Designing a minibinder against a Thermoprotei JAB1/MPN/MOV34 metalloenzyme domain-containing protein

Target sequence: MIKEVVIPKVIIEIFNSLVDISNVELVGLLLGSIRYGSIYVEEIVIGENIDYSPISFRLDPHAIITTYDLAKTLNLDIVALIHSHPAPPYPSPKDLTGMRLWPIPWVIVDSITREVRVWVLEEGLVEVKLLIT

Starting minibinder: MEEEKTPEEKKKELIEEMIEELEEGVEVEKEFLEKFKDSEDPEIKKIVKFFEKFPLESYLKRIKEKPGAVFGLLSALAIIGPLFPKVLSLLRR

Predicted starting complex, target first:
Amino acid sequence: MIKEVVIPKVIIEIFNSLVDISNVELVGLLLGSIRYGSIYVEEIVIGENIDYSPISFRLDPHAIITTYDLAKTLNLDIVALIHSHPAPPYPSPKDLTGMRLWPIPWVIVDSITREVRVWVLEEGLVEVKLLIT
Amino acid sequence: MEEEKTPEEKKKELIEEMIEELEEGVEVEKEFLEKFKDSEDPEIKKIVKFFEKFPLESYLKRIKEKPGAVFGLLSALAIIGPLFPKVLSLLRR
């Protein structure tokens, strides 16, 4: 059971700044490690938002395989997904569909207010503690 | 000629490729800043401010100083992917 997600401030700042510049919703994968229920994020890979539902990550094996290969080569794990939308930082219906298929933590960013919250779908939707360092 | 690669050789090649991409990005960032740092165009000012806040050269320096610890390398490359088509278009080839 994941107790918390720890994200370096610079990663959040990079993601938010790219959202502001691109004027589109962004999706990324967070790479890092898991230690005693704590996730330590170290890197980010930004994906193209080509109108993919979260199910597309499962059905687009080339992008996922490439990220797994990068993570393995760098001795990291894919530990979370990060996603922006211009709405409060709660999972959308599309997000919930994807979280059922990929039940890692989802870091959701309100691109207007920059509020960030972390969610995981276990037996129900649960908010996970976020620490920005 | 194709060759079999150990995990360590694969990591070294990946790091070298990523460093080459980052070096190219540093040159593009430098050219952009040289041409546009005094621009009054609001969209260009956003990009200039972004590069001033996240200078790619700082990431490159850290990686070269500690090549076995690729700290921040993918994060630096995440800057390049979404941003560079717009940057290159503005530089006008």

All structures and binding outcomes here are computed predictions, not laboratory measurements.

1. With K11M and S75G in the starting design, the modelled interface deteriorates, and the binder has no reliable placement. Its Lys11 only grazes target Thr73, whereas Ser75, in helix 4, hydrogen-bonds to the target's strand residue Glu43 through both backbone and side chain. Losing that hydroxyl is the likelier cause, though the substitutions are not separated.

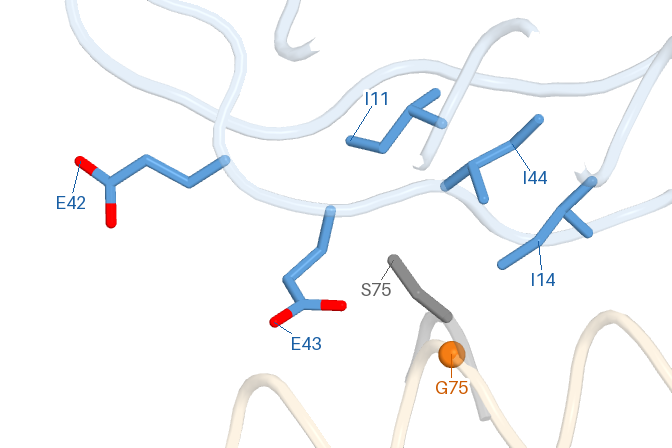
S75G beside target Glu43 and Ile44, with the old side chain gray, the new one orange and target residues blue. These views use one predicted model apiece and draw its polar contacts as dashes; some don't hold up in repeat predictions, and the text doesn't count them.

2. G72P and P82G make the modelled interface deteriorate sharply, leaving the pose uncertain. The binder's loop residue Gly72 makes a backbone hydrogen bond to target Glu43, which proline, rigid and lacking an amide hydrogen, may disrupt. Glycine at 82 also removes the ring that rests against target Leu18 and Ile46.

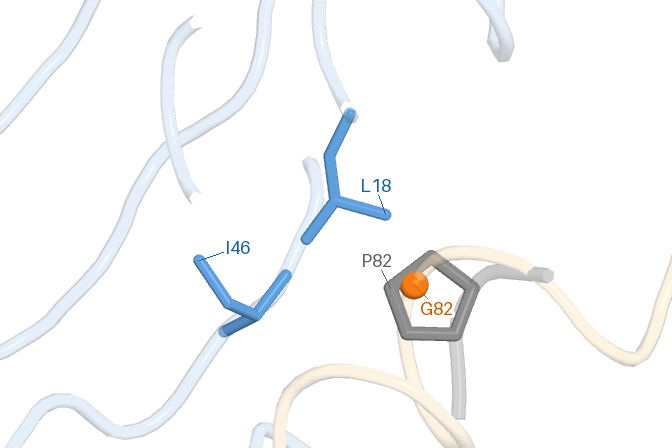
P82G with target Leu18 and Ile46.

3. Under F50L and S75V, the modelled interface deteriorates and no dependable pose emerges. Phe50, on binder helix 2, covers Ser17, Leu18 and Ile21 of a target helix, a patch leucine may fill less well. Valine at 75 has no hydroxyl to offer target Glu43.

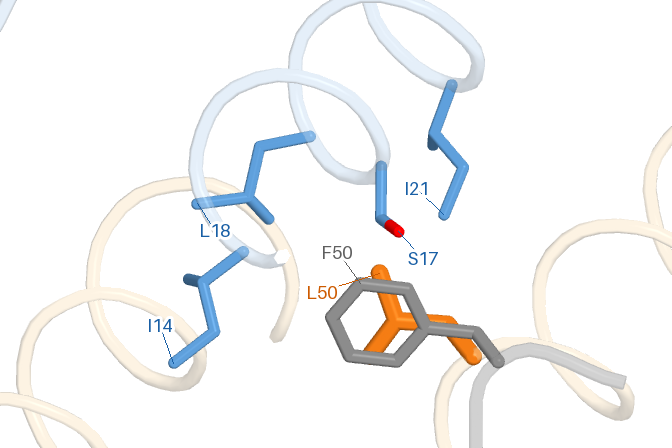
F50L with target Ser17, Leu18 and Ile21.

4. S75T and A78S improve the modelled interface greatly, giving a new running best. Thr75 keeps serine's bonds to target Glu43, adds a hydrogen bond to the backbone of target Ile44 and nestles against that residue. Where Ala78 made only glancing contact, Ser78 bonds to the backbone of target Ile44 and Ile46. Small hydroxyl side chains seem well suited to the free backbone groups along this strand.

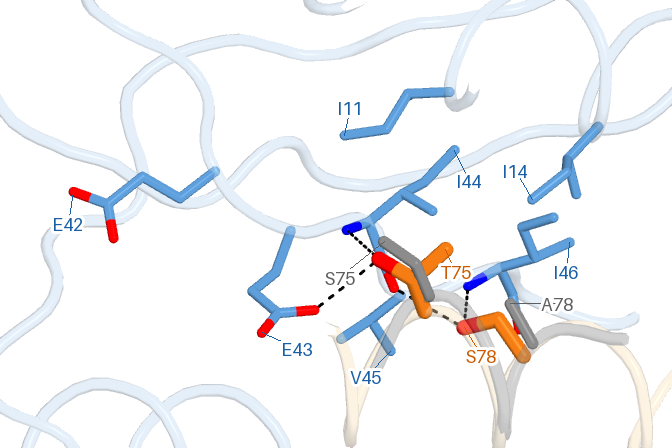
S75T and A78S along target Glu43, Ile44, Val45 and Ile46.

5. With T75A and L83I, the modelled interface deteriorates sharply from the running best. Ala75 retains only the backbone bond to target Glu43, losing the hydroxyl's bonds and the contact with Ile44. Ile83, also in helix 4, still meets target Ile21 but no longer reaches Leu18. Both losses could matter.

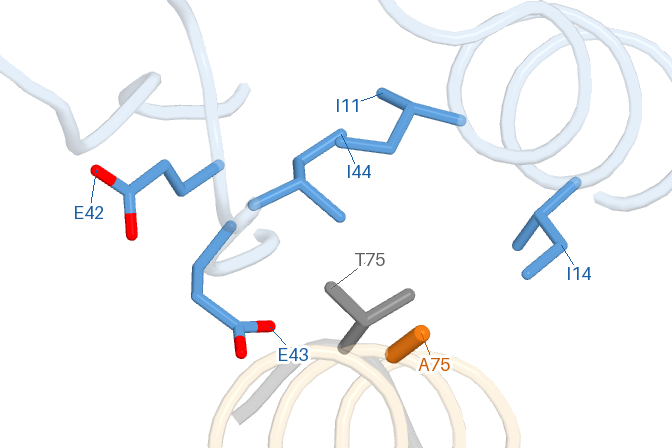
T75A with target Glu43 and Ile44.

6. S78A leaves the modelled interface essentially unchanged, and the running best keeps Ser78. Alanine gives up the hydrogen bonds to target Ile44 and Ile46 but still sits against both. Those bonds therefore look dispensable, which points to Thr75 as the main source of the gain in design 4.

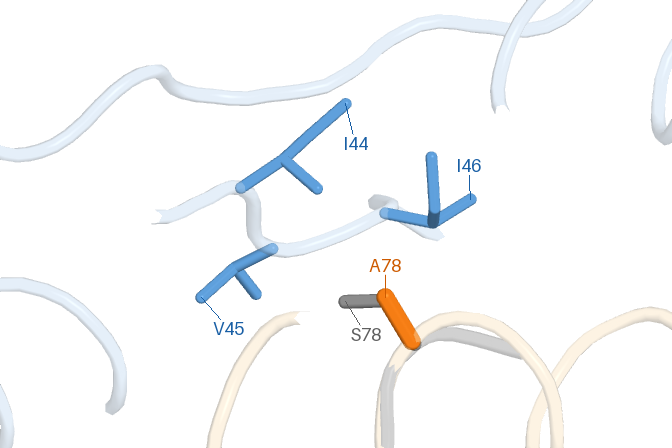
S78A with target Ile44, Val45 and Ile46.

7. When F50T and F54V are combined, the modelled interface deteriorates severely, with no trustworthy pose. In the running best, binder Phe50 lies over target Ser17, Leu18 and Ile21, and the loop residue Phe54 over Val10, Glu13 and Ile14. Short, branched side chains probably cannot cover this long, largely hydrophobic helix face.

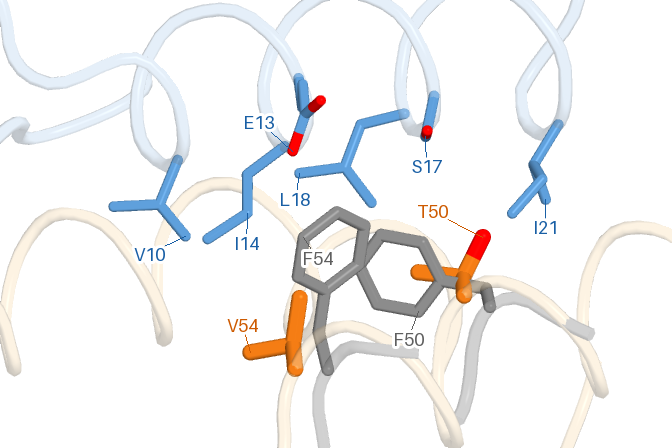
F50T and F54V, laid onto the earlier design's pose, with target Val10, Glu13, Ile14, Ser17, Leu18 and Ile21.

8. F54L and L74A cause the modelled interface to deteriorate. Binder Leu54 holds target Ile14 but loses Val10 and Glu13. In helix 4, Ala74 gains a backbone bond to target Glu43 and stays near Leu70, but falls short of the target's Val45 and Leu74. The new bond apparently does not repay the lost packing at the two sites.

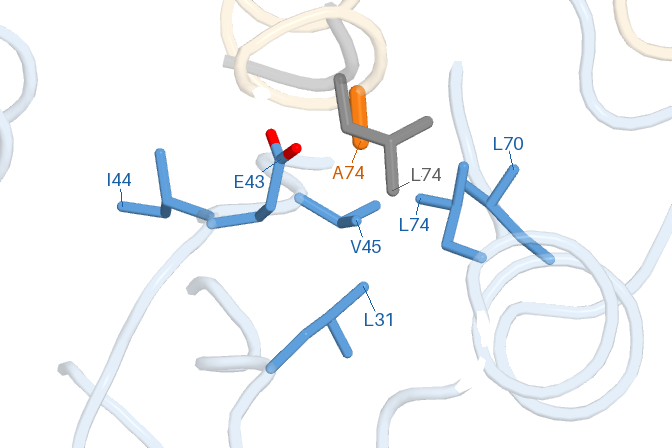
L74A with target Glu43, Val45, Leu70 and Leu74.

9. With K11S, G72R and T75G, the modelled interface deteriorates markedly and the binder's placement becomes unreliable. Lys11, in helix 1, had leaned on target Thr73, while Gly72 and Thr75 gripped target Glu43. Arginine may strain the loop, and glycine removes the threonine hydroxyl and methyl, but the blame cannot be apportioned.

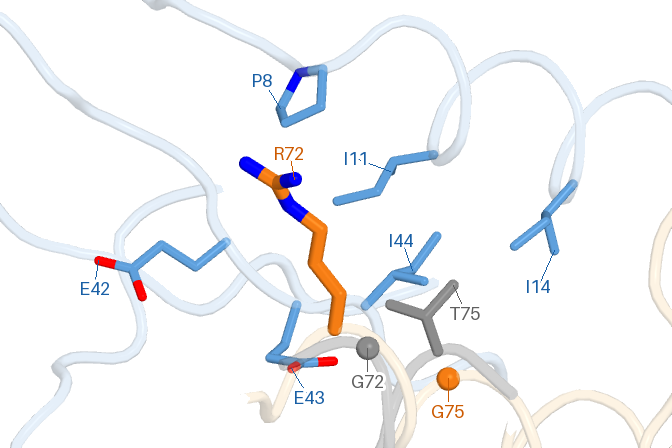
T75G and G72R near target Glu42, Glu43 and Ile44.

10. On making E43Q and L73Y, the modelled interface deteriorates. The binder's own Glu43, in helix 2, only brushes target Ile21 and Asn23, and glutamine there gains a hydrogen bond to the Ile21 backbone. Tyr73, like the leucine it replaces, hardly meets target Glu43. Binder Met18 loses target Leu70, but other contacts form, so the contacts do not readily explain the decline.

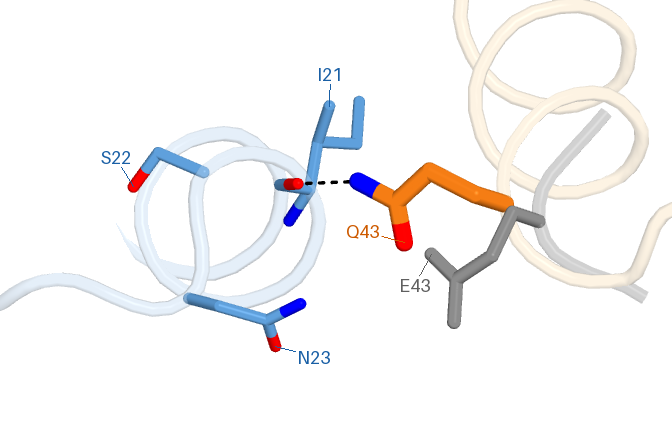
E43Q with target Ile21, Ser22 and Asn23.

11. F54V alone makes the modelled interface deteriorate sharply. Valine keeps target Ile14 but loses Val10 and Glu13, and binder Pro82 slips away from target Ile46. This isolates the importance of Phe54, whose broad ring presumably spans neighbouring turns of the target helix in a way neither valine nor leucine can.

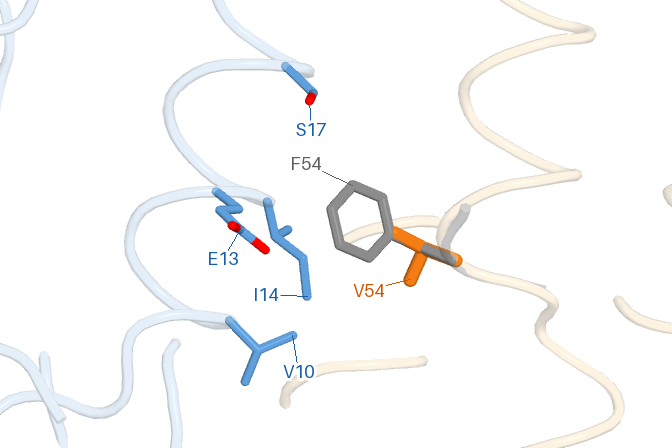
F54V with target Val10, Glu13 and Ile14.

12. With E43L, A69S and L90I, the modelled interface improves, and this design becomes the running best. Binder Leu43 only skims target Ile21, and positions 69 and 90 have no persistent target contact before or after. Binder Lys86 trades its hydrogen bond to the Ile21 backbone for packing against that residue. Removing a charge beside this hydrophobic spot may help, but the contacts offer no clear explanation.

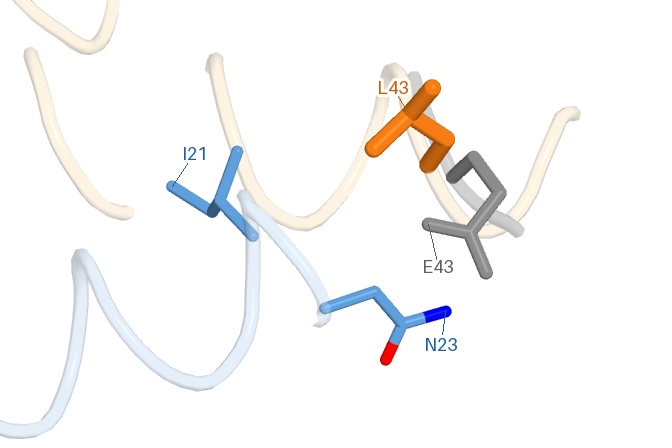
E43L with target Ile21 and Asn23.

13. I47W makes the modelled interface deteriorate steeply. Ile47, in binder helix 2, rests on target Ile21, and tryptophan reaches Leu18 as well. Although binder Lys46 and Phe71 also gain contacts, helix 4 loses some: Leu74 with target Val45, Ser78 with Ile46, and Ile79 with Ile14. The bulky ring may lever that helix out of position.

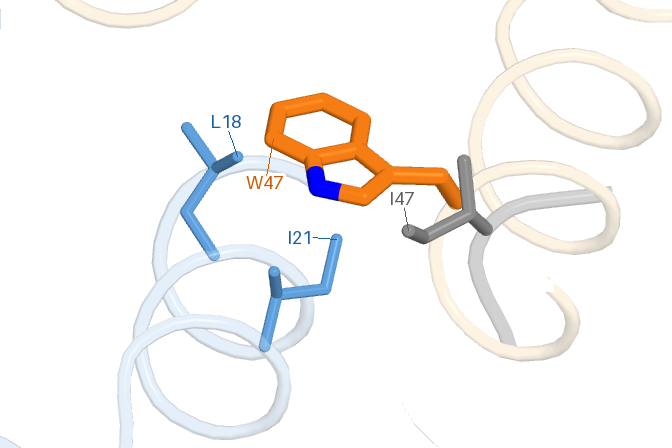
I47W with target Leu18 and Ile21.

14. Given K11R, F71Y and L83F, the modelled interface deteriorates. Binder Arg11 stays against target Thr73 but loses lysine's hydrogen bond to its backbone. The loop residue at 71 remains marginal to target Glu42 and Glu43. Phe83 keeps target Leu18 but loses Ile21, as does binder Lys86, suggesting that the ring fits less well than leucine.

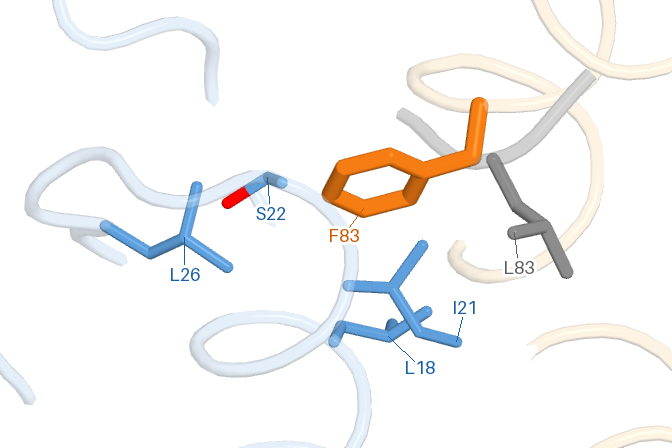
L83F with target Leu18 and Ile21.

15. F71Y by itself leaves the modelled interface about the same, so Phe71 stays in the running best. Tyrosine settles against target Glu42, which phenylalanine only grazed, without evident benefit. The decline in design 14 therefore probably comes from K11R, L83F or both.

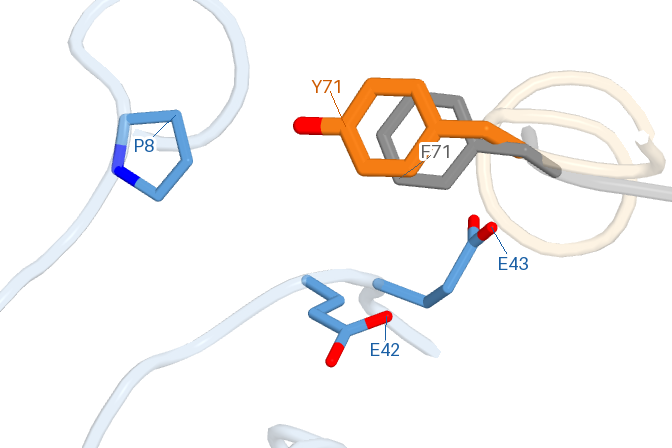
F71Y with target Glu42 and Glu43.

16. With P82A, the modelled interface improves, and the substitution is carried forward. In the running best, Pro82 has only slight contact with target Leu18 and Ile46. Alanine sits against Leu18, and binder Leu74 gains a backbone hydrogen bond to target Glu43. Restoring an amide hydrogen within helix 4 may regularize the helix and seat it better.

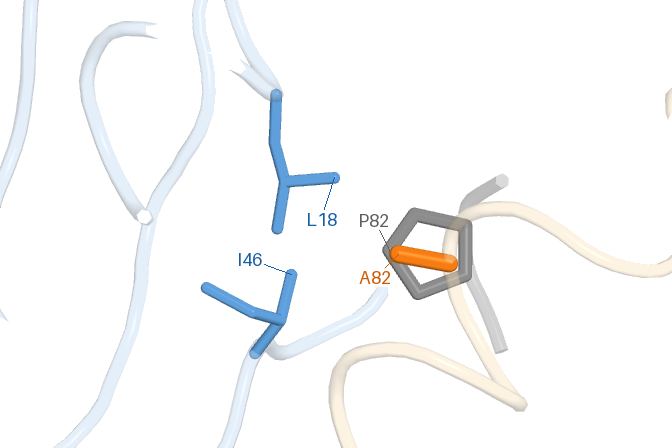
P82A with target Leu18 and Ile46.

Design 16 is the best overall, carrying E43L, A69S, S75T, A78S, P82A and L90I. Its interface is confidently predicted and greatly improved over the starting model.

Final minibinder: MEEEKTPEEKKKELIEEMIEELEEGVEVEKEFLEKFKDSEDPLIKKIVKFFEKFPLESYLKRIKEKPGSVFGLLTALSIIGALFPKVLSILRR

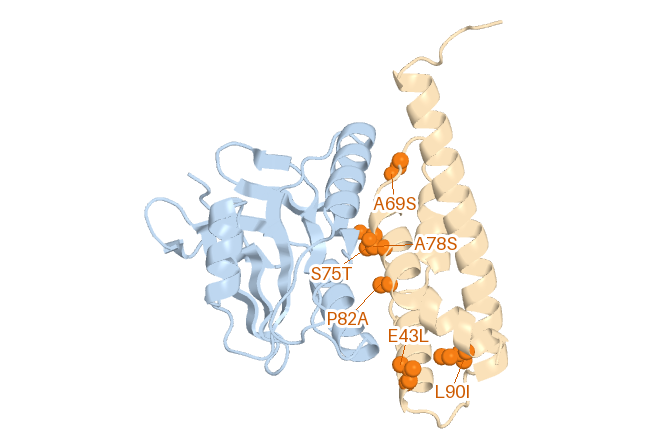
The whole final complex, with the target pale blue, the binder pale orange and the side chains that differ from the start as orange spheres.

The predictions favor a binder that pairs a polar grip on the target's Glu43–Ile46 strand with hydrophobic cover on either side. The grip comes from the backbone of binder residues 72, 74 and 75, directed at target Glu43, and from Thr75, whose side chain bonds to Glu43 and the Ile44 backbone. Serine and alanine serve about equally at 78.

Against the target helix running from Val10 to Ile21, the models favor phenylalanine at binder position 54 and, on less direct evidence, at 50. Around these rings they favor moderate hydrophobes, namely Ile47, Ile79 and Leu83, with a small alanine at 82. On the other side, binder Leu74 meets target Leu70 and Leu74, while helix 1 lies against target Thr73 and Leu74.

The predictions argue most directly against valine at 54 and tryptophan at 47. Designs that remove the hydroxyl at 75, replace Gly72, shrink Phe50 or Leu74, or reshape Leu83 also fare worse, though always with other substitutions present. An extra contact or hydrogen bond does not by itself bring a predicted gain, and keeping helix 4 seated along the strand appears to matter more.